# Mutating a minibinder against a bacterial hemagglutinin

Our target is a hemagglutinin sequence from Gammaproteobacteria: MKEFLTQPGFGAQIKNSTQKTSQIYQGQSVYKANNNIGQVIKKGDQLYLDGQHKNHLEVFDNKGKFKAVLNLDGTVNQPKTDAAKGRKL

Our starting design is a 66-residue minibinder: SEVIRMKKIVKRIAKKLVKKNRKVLLGLNLEQRKDLASDYLYHEVGPKNTELFINDFLEFIQEELQ

Co-folded model of the target and the binder:
């Protein structure tokens, strides 16, 4: 996570607009959005960086319902998003 | 016997992935399919079992897609 958050662009947007929570999911800290970030992430949404390959973010709503998988440039990874339906925090 | 039990579980997971995502999987190249499959199995069985069974999982996916 720290390496991604130090990158310019989407990493900086996430760093500036989220707070680290005490929740751990799949061995990763869950972050909560303080405001909307791009088209997909809304205020109150929760996200974590994939612990296996650290190549995508998993986004959930404030109730923990799965929303989308984002690439680290902020674009939607549609294949992973489709396959991840039904995941829950 | 634990290995045999895990292979059966991994095969069931491969069938579920293919049943729900056949069109997506057929549209991916090999590298993209491996990346998707690896992520999927990791969420189902955790890091250690993914490492141990990823090659079996990929083989089961290929068989199921035929």
């Amino acid at each position: 996570m720290k390496e991604f958050l130090t990158q310019p662009g989407f990493g900086a947007q996430i760093k500036n607009s989220t707070q680290k929570t005490s929740q751990i999911y799949q061995g990763q800290s869950v972050y909560k959005a303080n405001n909307n970030i791009g088209q997909v992430i809304k205020k109150g949404d929760q996200l974590y960086l994939d612990g296996q390959h650290k190549n995508h973010l998993e986004v959930f709503d404030n109730k923990g319902k799965f929303k989308a998988v984002l690439n680290l440039d902020g674009t939607v990874n549609q294949p992973k998003t489709d396959a991840a339906k039904g995941r829950k925090l | 016997s634990e290995v045999i039990r895990m292979k059966k579980i991994v095969k069931r997971i491969a069938k579920k992935l293919v049943k729900k995502n056949r069109k997506v999987l057929l549209g991916l190249n090999l590298e993209q399919r491996k990346d998707l499959a690896s992520d999927y199995l990791y969420h189902e069985v955790g890091p250690k079992n993914t490492e141990l069974f990823i090659n079996d999982f990929l083989e089961f996916i290929q068989e199921e897609l035929q």

The binder's first helix and the following loop rest on target Pro79 and Ala83. Its second helix crosses a more polar surface, including target Gln26, Gln52, Lys80 and Arg87. All structures and outcomes here are computed, and none has been confirmed by experiment.

## 1. D35E and H43S

What are D35E and H43S together likely to do to binding? Likely diminish it.

In the starting design, binder Asp35 forms a salt bridge with target Lys80, while binder His43 hydrogen-bonds to target Tyr48, Glu58 and Arg87. The candidate cannot be placed reliably, and either the longer acid or the missing ring could be responsible.

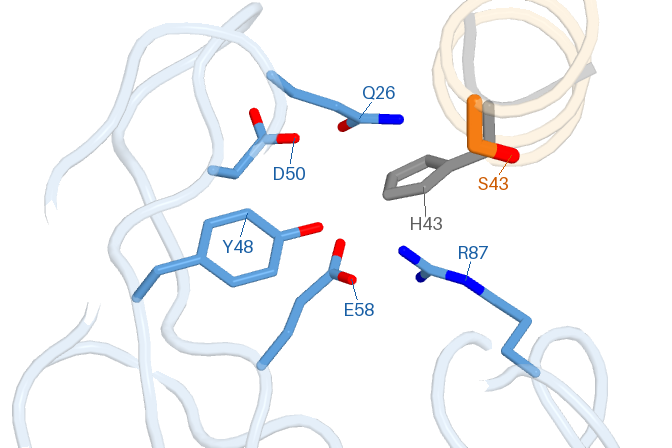
H43S near target Tyr48, Glu58 and Arg87, with the old side chain gray, the new one orange and target residues blue. Throughout, dashed lines are the polar contacts of just the one model drawn; the text follows the consensus of the predictions, so the two can differ.

## 2. T50Y

Should T50Y go forward into affinity maturation? No; it is predicted to undermine binding.

Binder Thr50, in the third helix, only grazes target Gln52. With tyrosine, no convincing complex emerges, perhaps because this edge lacks room for a ring.

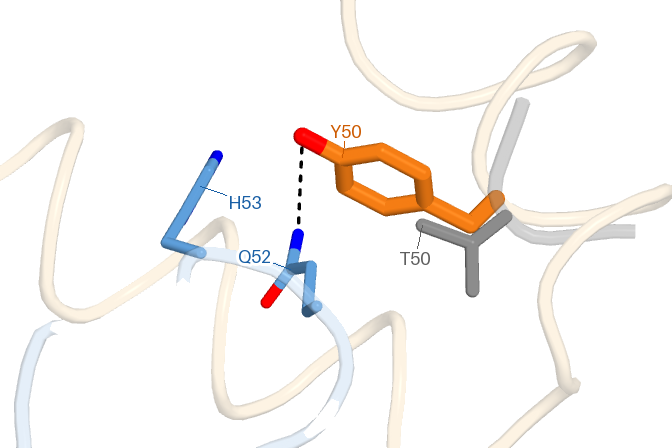
T50Y beside target Gln52 and His53.

## 3. I9E

Can we regard I9E as beneficial? No, its predicted effect is negligible, so we keep the starting design.

Neither isoleucine nor glutamate at this first-helix position makes lasting contact with the target, which may explain why the charge is tolerated.

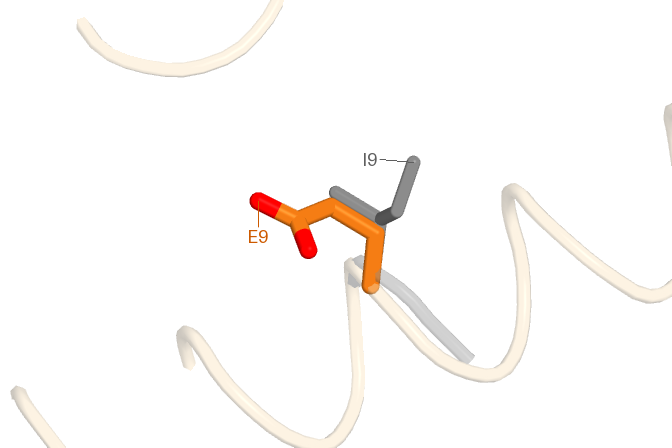
I9E, with no target residue near enough to show.

## 4. L36F

How should we expect L36F to bind relative to the current lead? Likely less well.

Binder Leu36, in the second helix, lies against target Lys80, whose hydrocarbon stem offers a nonpolar surface. Phenylalanine leaves the docking uncertain, suggesting that shape matters here as well as hydrophobicity.

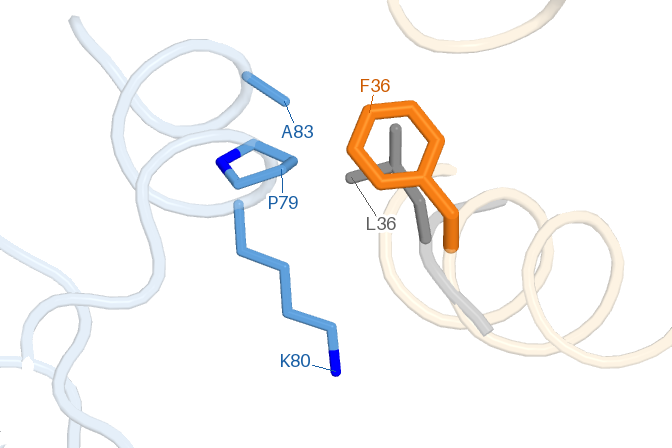
L36F with target Pro79, Lys80 and Ala83.

## 5. L36P

Is L36P worse at binding than the current lead? Yes, it is predicted to be worse.

Again the binder finds no dependable position. Proline probably cannot reproduce leucine's fit against target Lys80, and, lacking a backbone NH, it may also distort the helix.

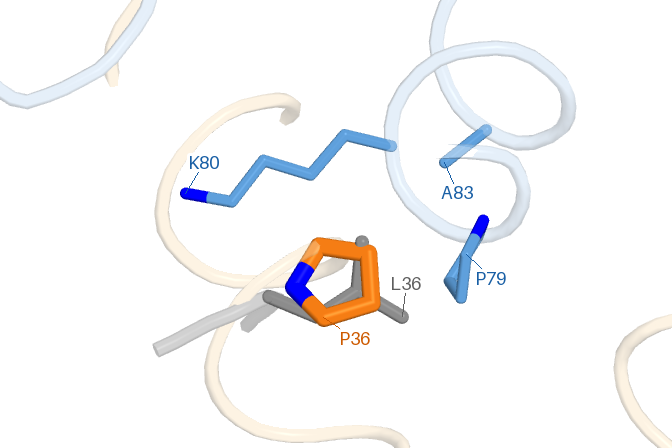
L36P with target Pro79, Lys80 and Ala83.

## 6. N21Y and Y42F

Does a candidate with N21Y and Y42F retain less affinity? Yes, we expect it to retain less.

Binder Asn21, in the first helix, touches target Ala83, and binder Tyr42, in the second, leans on target Gln52. One mutation adds bulk and the other removes a hydroxyl. The resulting complex is uncertain, and we cannot separate their effects.

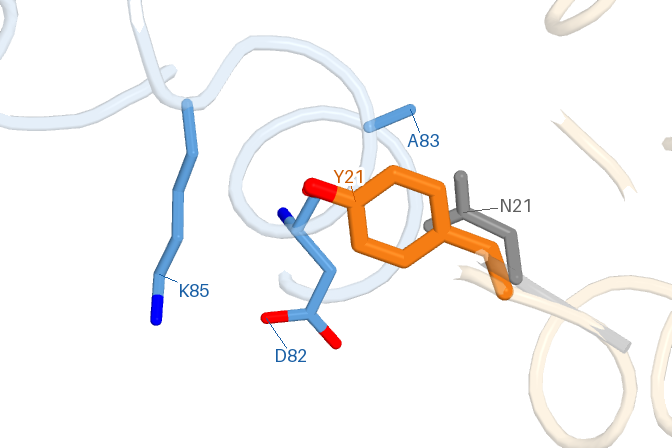
N21Y near target Asp82, Ala83 and Lys85.

## 7. Y42I

What is Y42I likely to do to binding? Likely weaken it.

Tyrosine offers target Gln52 a broad, flat face. Short, branched isoleucine probably cannot supply that surface, and the candidate has no trustworthy placement.

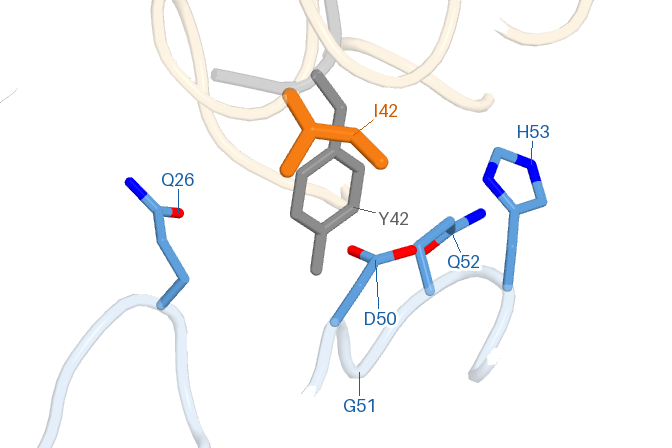
Y42I near target Gln26, Gly51 and Gln52.

## 8. H43Y

Should we carry H43Y forward? No; modelled binding suffers.

Binder His43, in the second helix, nestles against target Gln26 and Arg87, with a compact ring that can both donate and accept hydrogen bonds. Tyrosine gives no clear binding arrangement and may be too long for this polar niche.

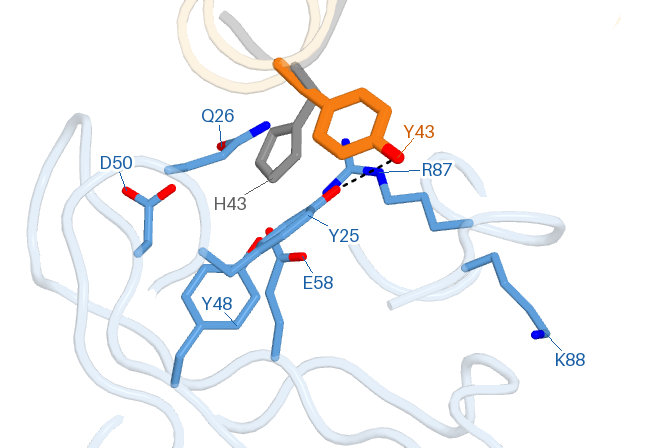
H43Y among target Gln26, Tyr48, Glu58 and Arg87.

## 9. N21L

Can N21L be counted as helpful? Yes, predicted binding improves, and this candidate becomes the current lead.

Leucine keeps asparagine's contact with target Ala83 and also reaches target Asp82. Next door, binder Lys20 now touches target Ala83 and hydrogen-bonds to the target backbone at Ala83 and Lys85. A moderately sized nonpolar side chain plausibly seats the first helix better.

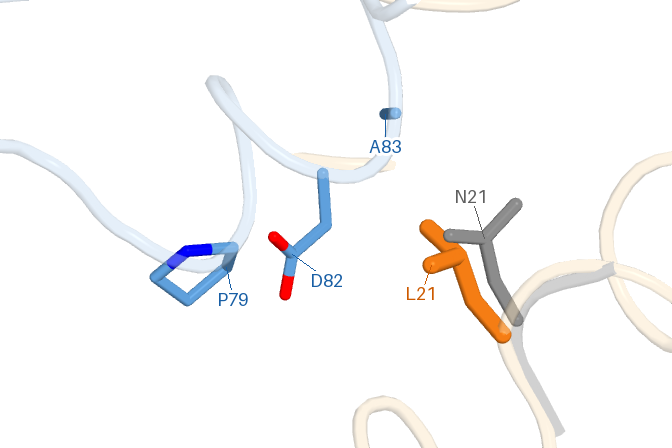
N21L beside target Pro79, Asp82 and Ala83.

## 10. L25Y

Where do we expect L25Y to stand against the current lead? Its binding is likely comparable, so leucine stays.

Neither side chain at this first-helix position engages the target consistently. Binder Asp39 loses its hydrogen bond to target His56, apparently at little cost.

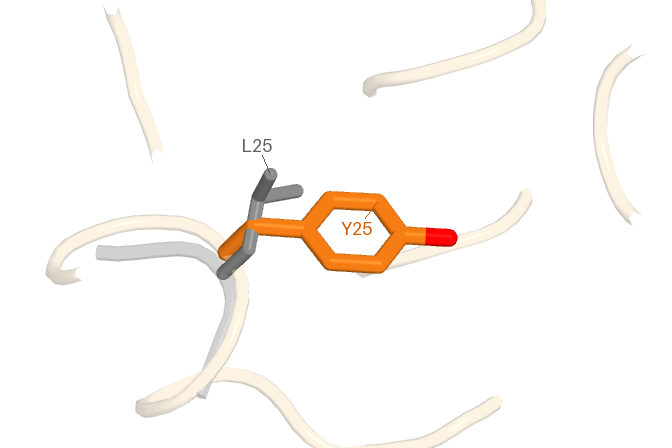
L25Y, with no target residue within drawing range.

## 11. D39S

Is D39S a poorer binder than the current lead? No, it is predicted to be better, and it joins N21L.

Binder Asp39, in the second helix, forms a salt bridge with target Arg87 but sits near the target's negatively charged Asp50 and Glu58. Serine merely brushes target Gln52, His56 and Lys80. Shedding charge and bulk may outweigh the lost bridge.

The neighbors adjust too. Binder Tyr42 reaches target Gly51, and binder His43 trades hydrogen bonds with target Tyr48 and Glu58 for bonds with target Tyr25 and, through its own backbone, Gln26.

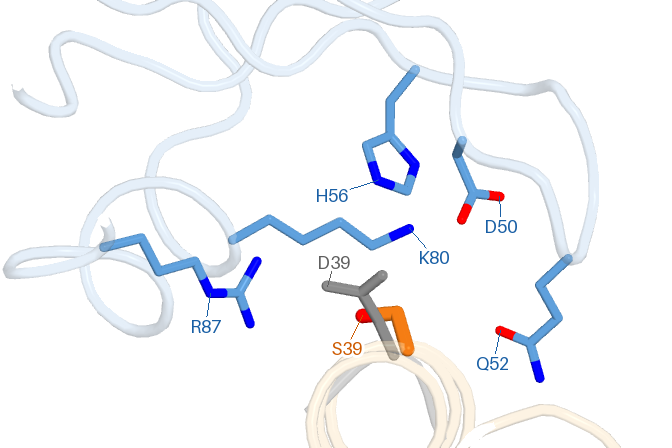
D39S among target Asp50, Gln52, His56, Lys80 and Arg87.

## 12. V24N

Does V24N hold less affinity than the current lead? Yes, its computed affinity is lower.

Binder Val24, in the first helix, rests on target Pro79. Asparagine instead hydrogen-bonds to target Asp82. That bond must compete with water and probably does not repay the lost nonpolar contact.

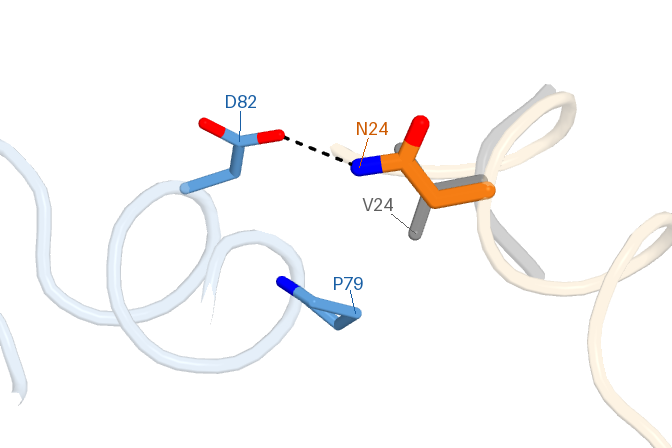
V24N beside target Pro79 and Asp82.

## 13. S39N

What is S39N likely to do to binding? Likely reduce it sharply.

Where serine touches lightly, asparagine hydrogen-bonds to target Asp50 and Gln52. Yet binder Tyr42 loses target Gly51, and binder His43 gives up its bonds to target Tyr25 and Gln26 while regaining Glu58. Asparagine is neutral but about as large as aspartate, so serine's advantage probably depends on its smallness.

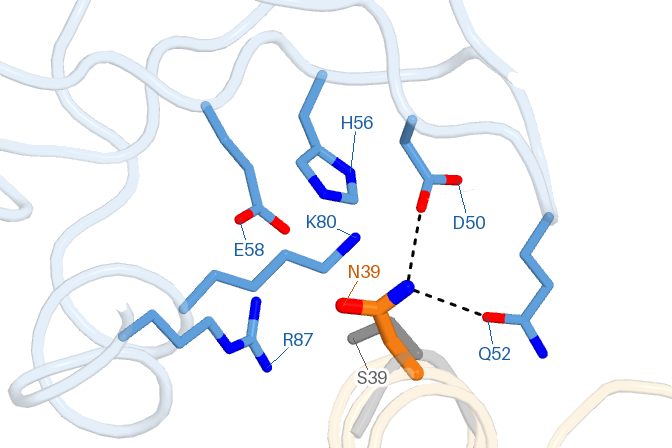
S39N among target Asp50, Gln52, His56 and Glu58.

## 14. L28W and S39R

Should L28W and S39R be taken forward together? No; predicted binding falls steeply.

Binder Leu28, in the loop, skims target Pro79, and binder Ser39 sits lightly against target Lys80. With both enlarged, no credible complex forms. Arginine may crowd the site or repel that lysine, but tryptophan could also be at fault.

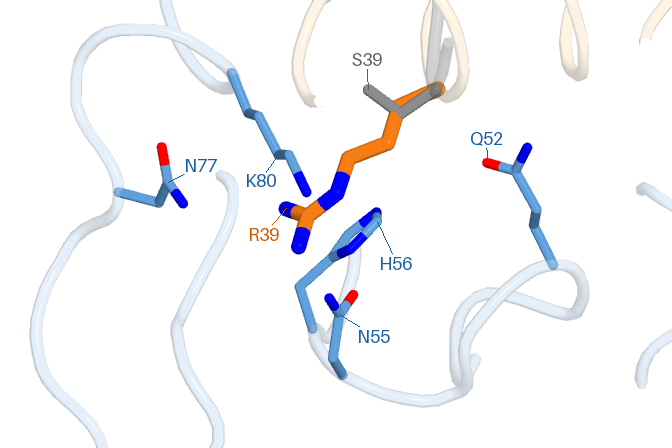
S39R, laid onto the earlier design's pose, near target Gln52, His56 and Lys80.

## 15. H43F

Can we call H43F beneficial? No, it is predicted to be severely detrimental.

In the current lead, the ring of binder His43 hydrogen-bonds to target Tyr25 and Arg87. Phenylalanine's ring cannot, and the docking becomes unreliable. Together with H43Y, this suggests that an aromatic ring alone is insufficient.

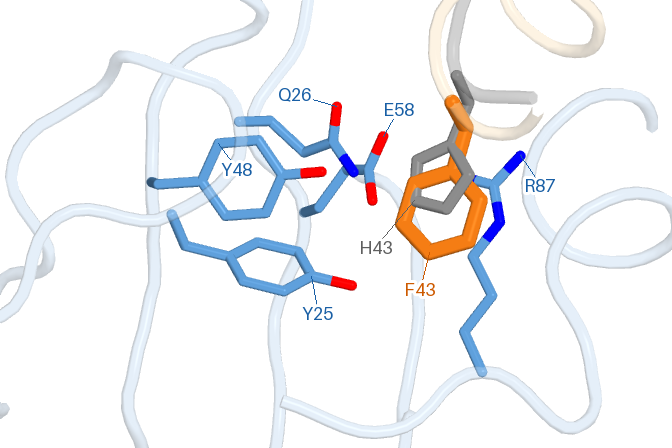
H43F among target Tyr25, Gln26 and Arg87.

## 16. L17F and L58F

How should we expect L17F with L58F to compare with the current lead? Binding is likely much improved, and both mutations are kept.

These positions, in the binder's first and third helices, make no persistent target contact before or after. The only addition is binder Val24 touching target Asp82, which hardly explains so large a gain. The rings might alter packing within the binder, but neither can be credited alone.

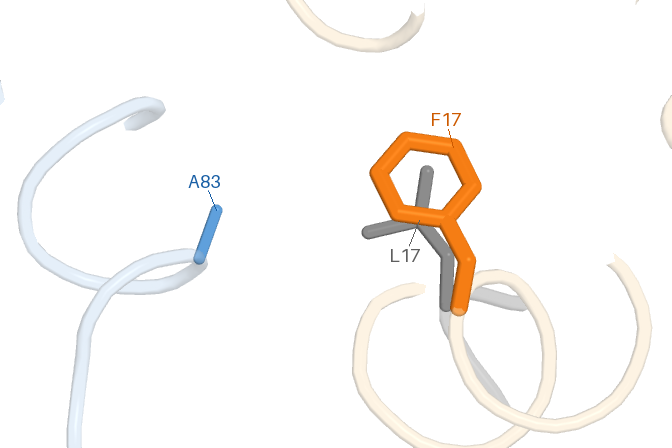
L17F with target Ala83.

## What this target wants

The best design overall, predicted to bind far better than the start, carries L17F, N21L, D39S and L58F: SEVIRMKKIVKRIAKKFVKKLRKVLLGLNLEQRKDLASSYLYHEVGPKNTELFINDFFEFIQEELQ

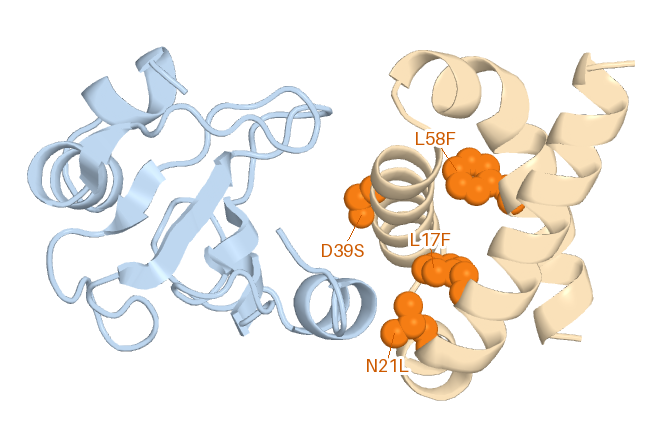
The final complex, with the target pale blue, the binder pale orange and side chains that differ from the start as orange spheres.

Along the target helix from Pro79 to Ala83, the predictions favor aliphatic side chains: binder Leu21, Val24 and Leu36. Polar contacts flank them, with binder Lys20 bonding to the target backbone and binder Asp35 pairing with target Lys80.

Against the target's loops, they favor binder Tyr42 as a flat surface over target Gly51 and Gln52, and binder His43 as a compact, hydrogen-bonding ring among target Tyr25, Gln26 and Arg87. Binder Ser38, never varied, also bonds to target Gln52. Binder position 39 does best with small, neutral serine, and away from the interface the Phe17 and Phe58 pair is favored.

The predictions argue against phenylalanine or proline at binder position 36, asparagine at 24 or 39, isoleucine at 42, larger rings at 43 and tyrosine at 50. They also caution against gaining a hydrogen bond at the expense of the packing around it.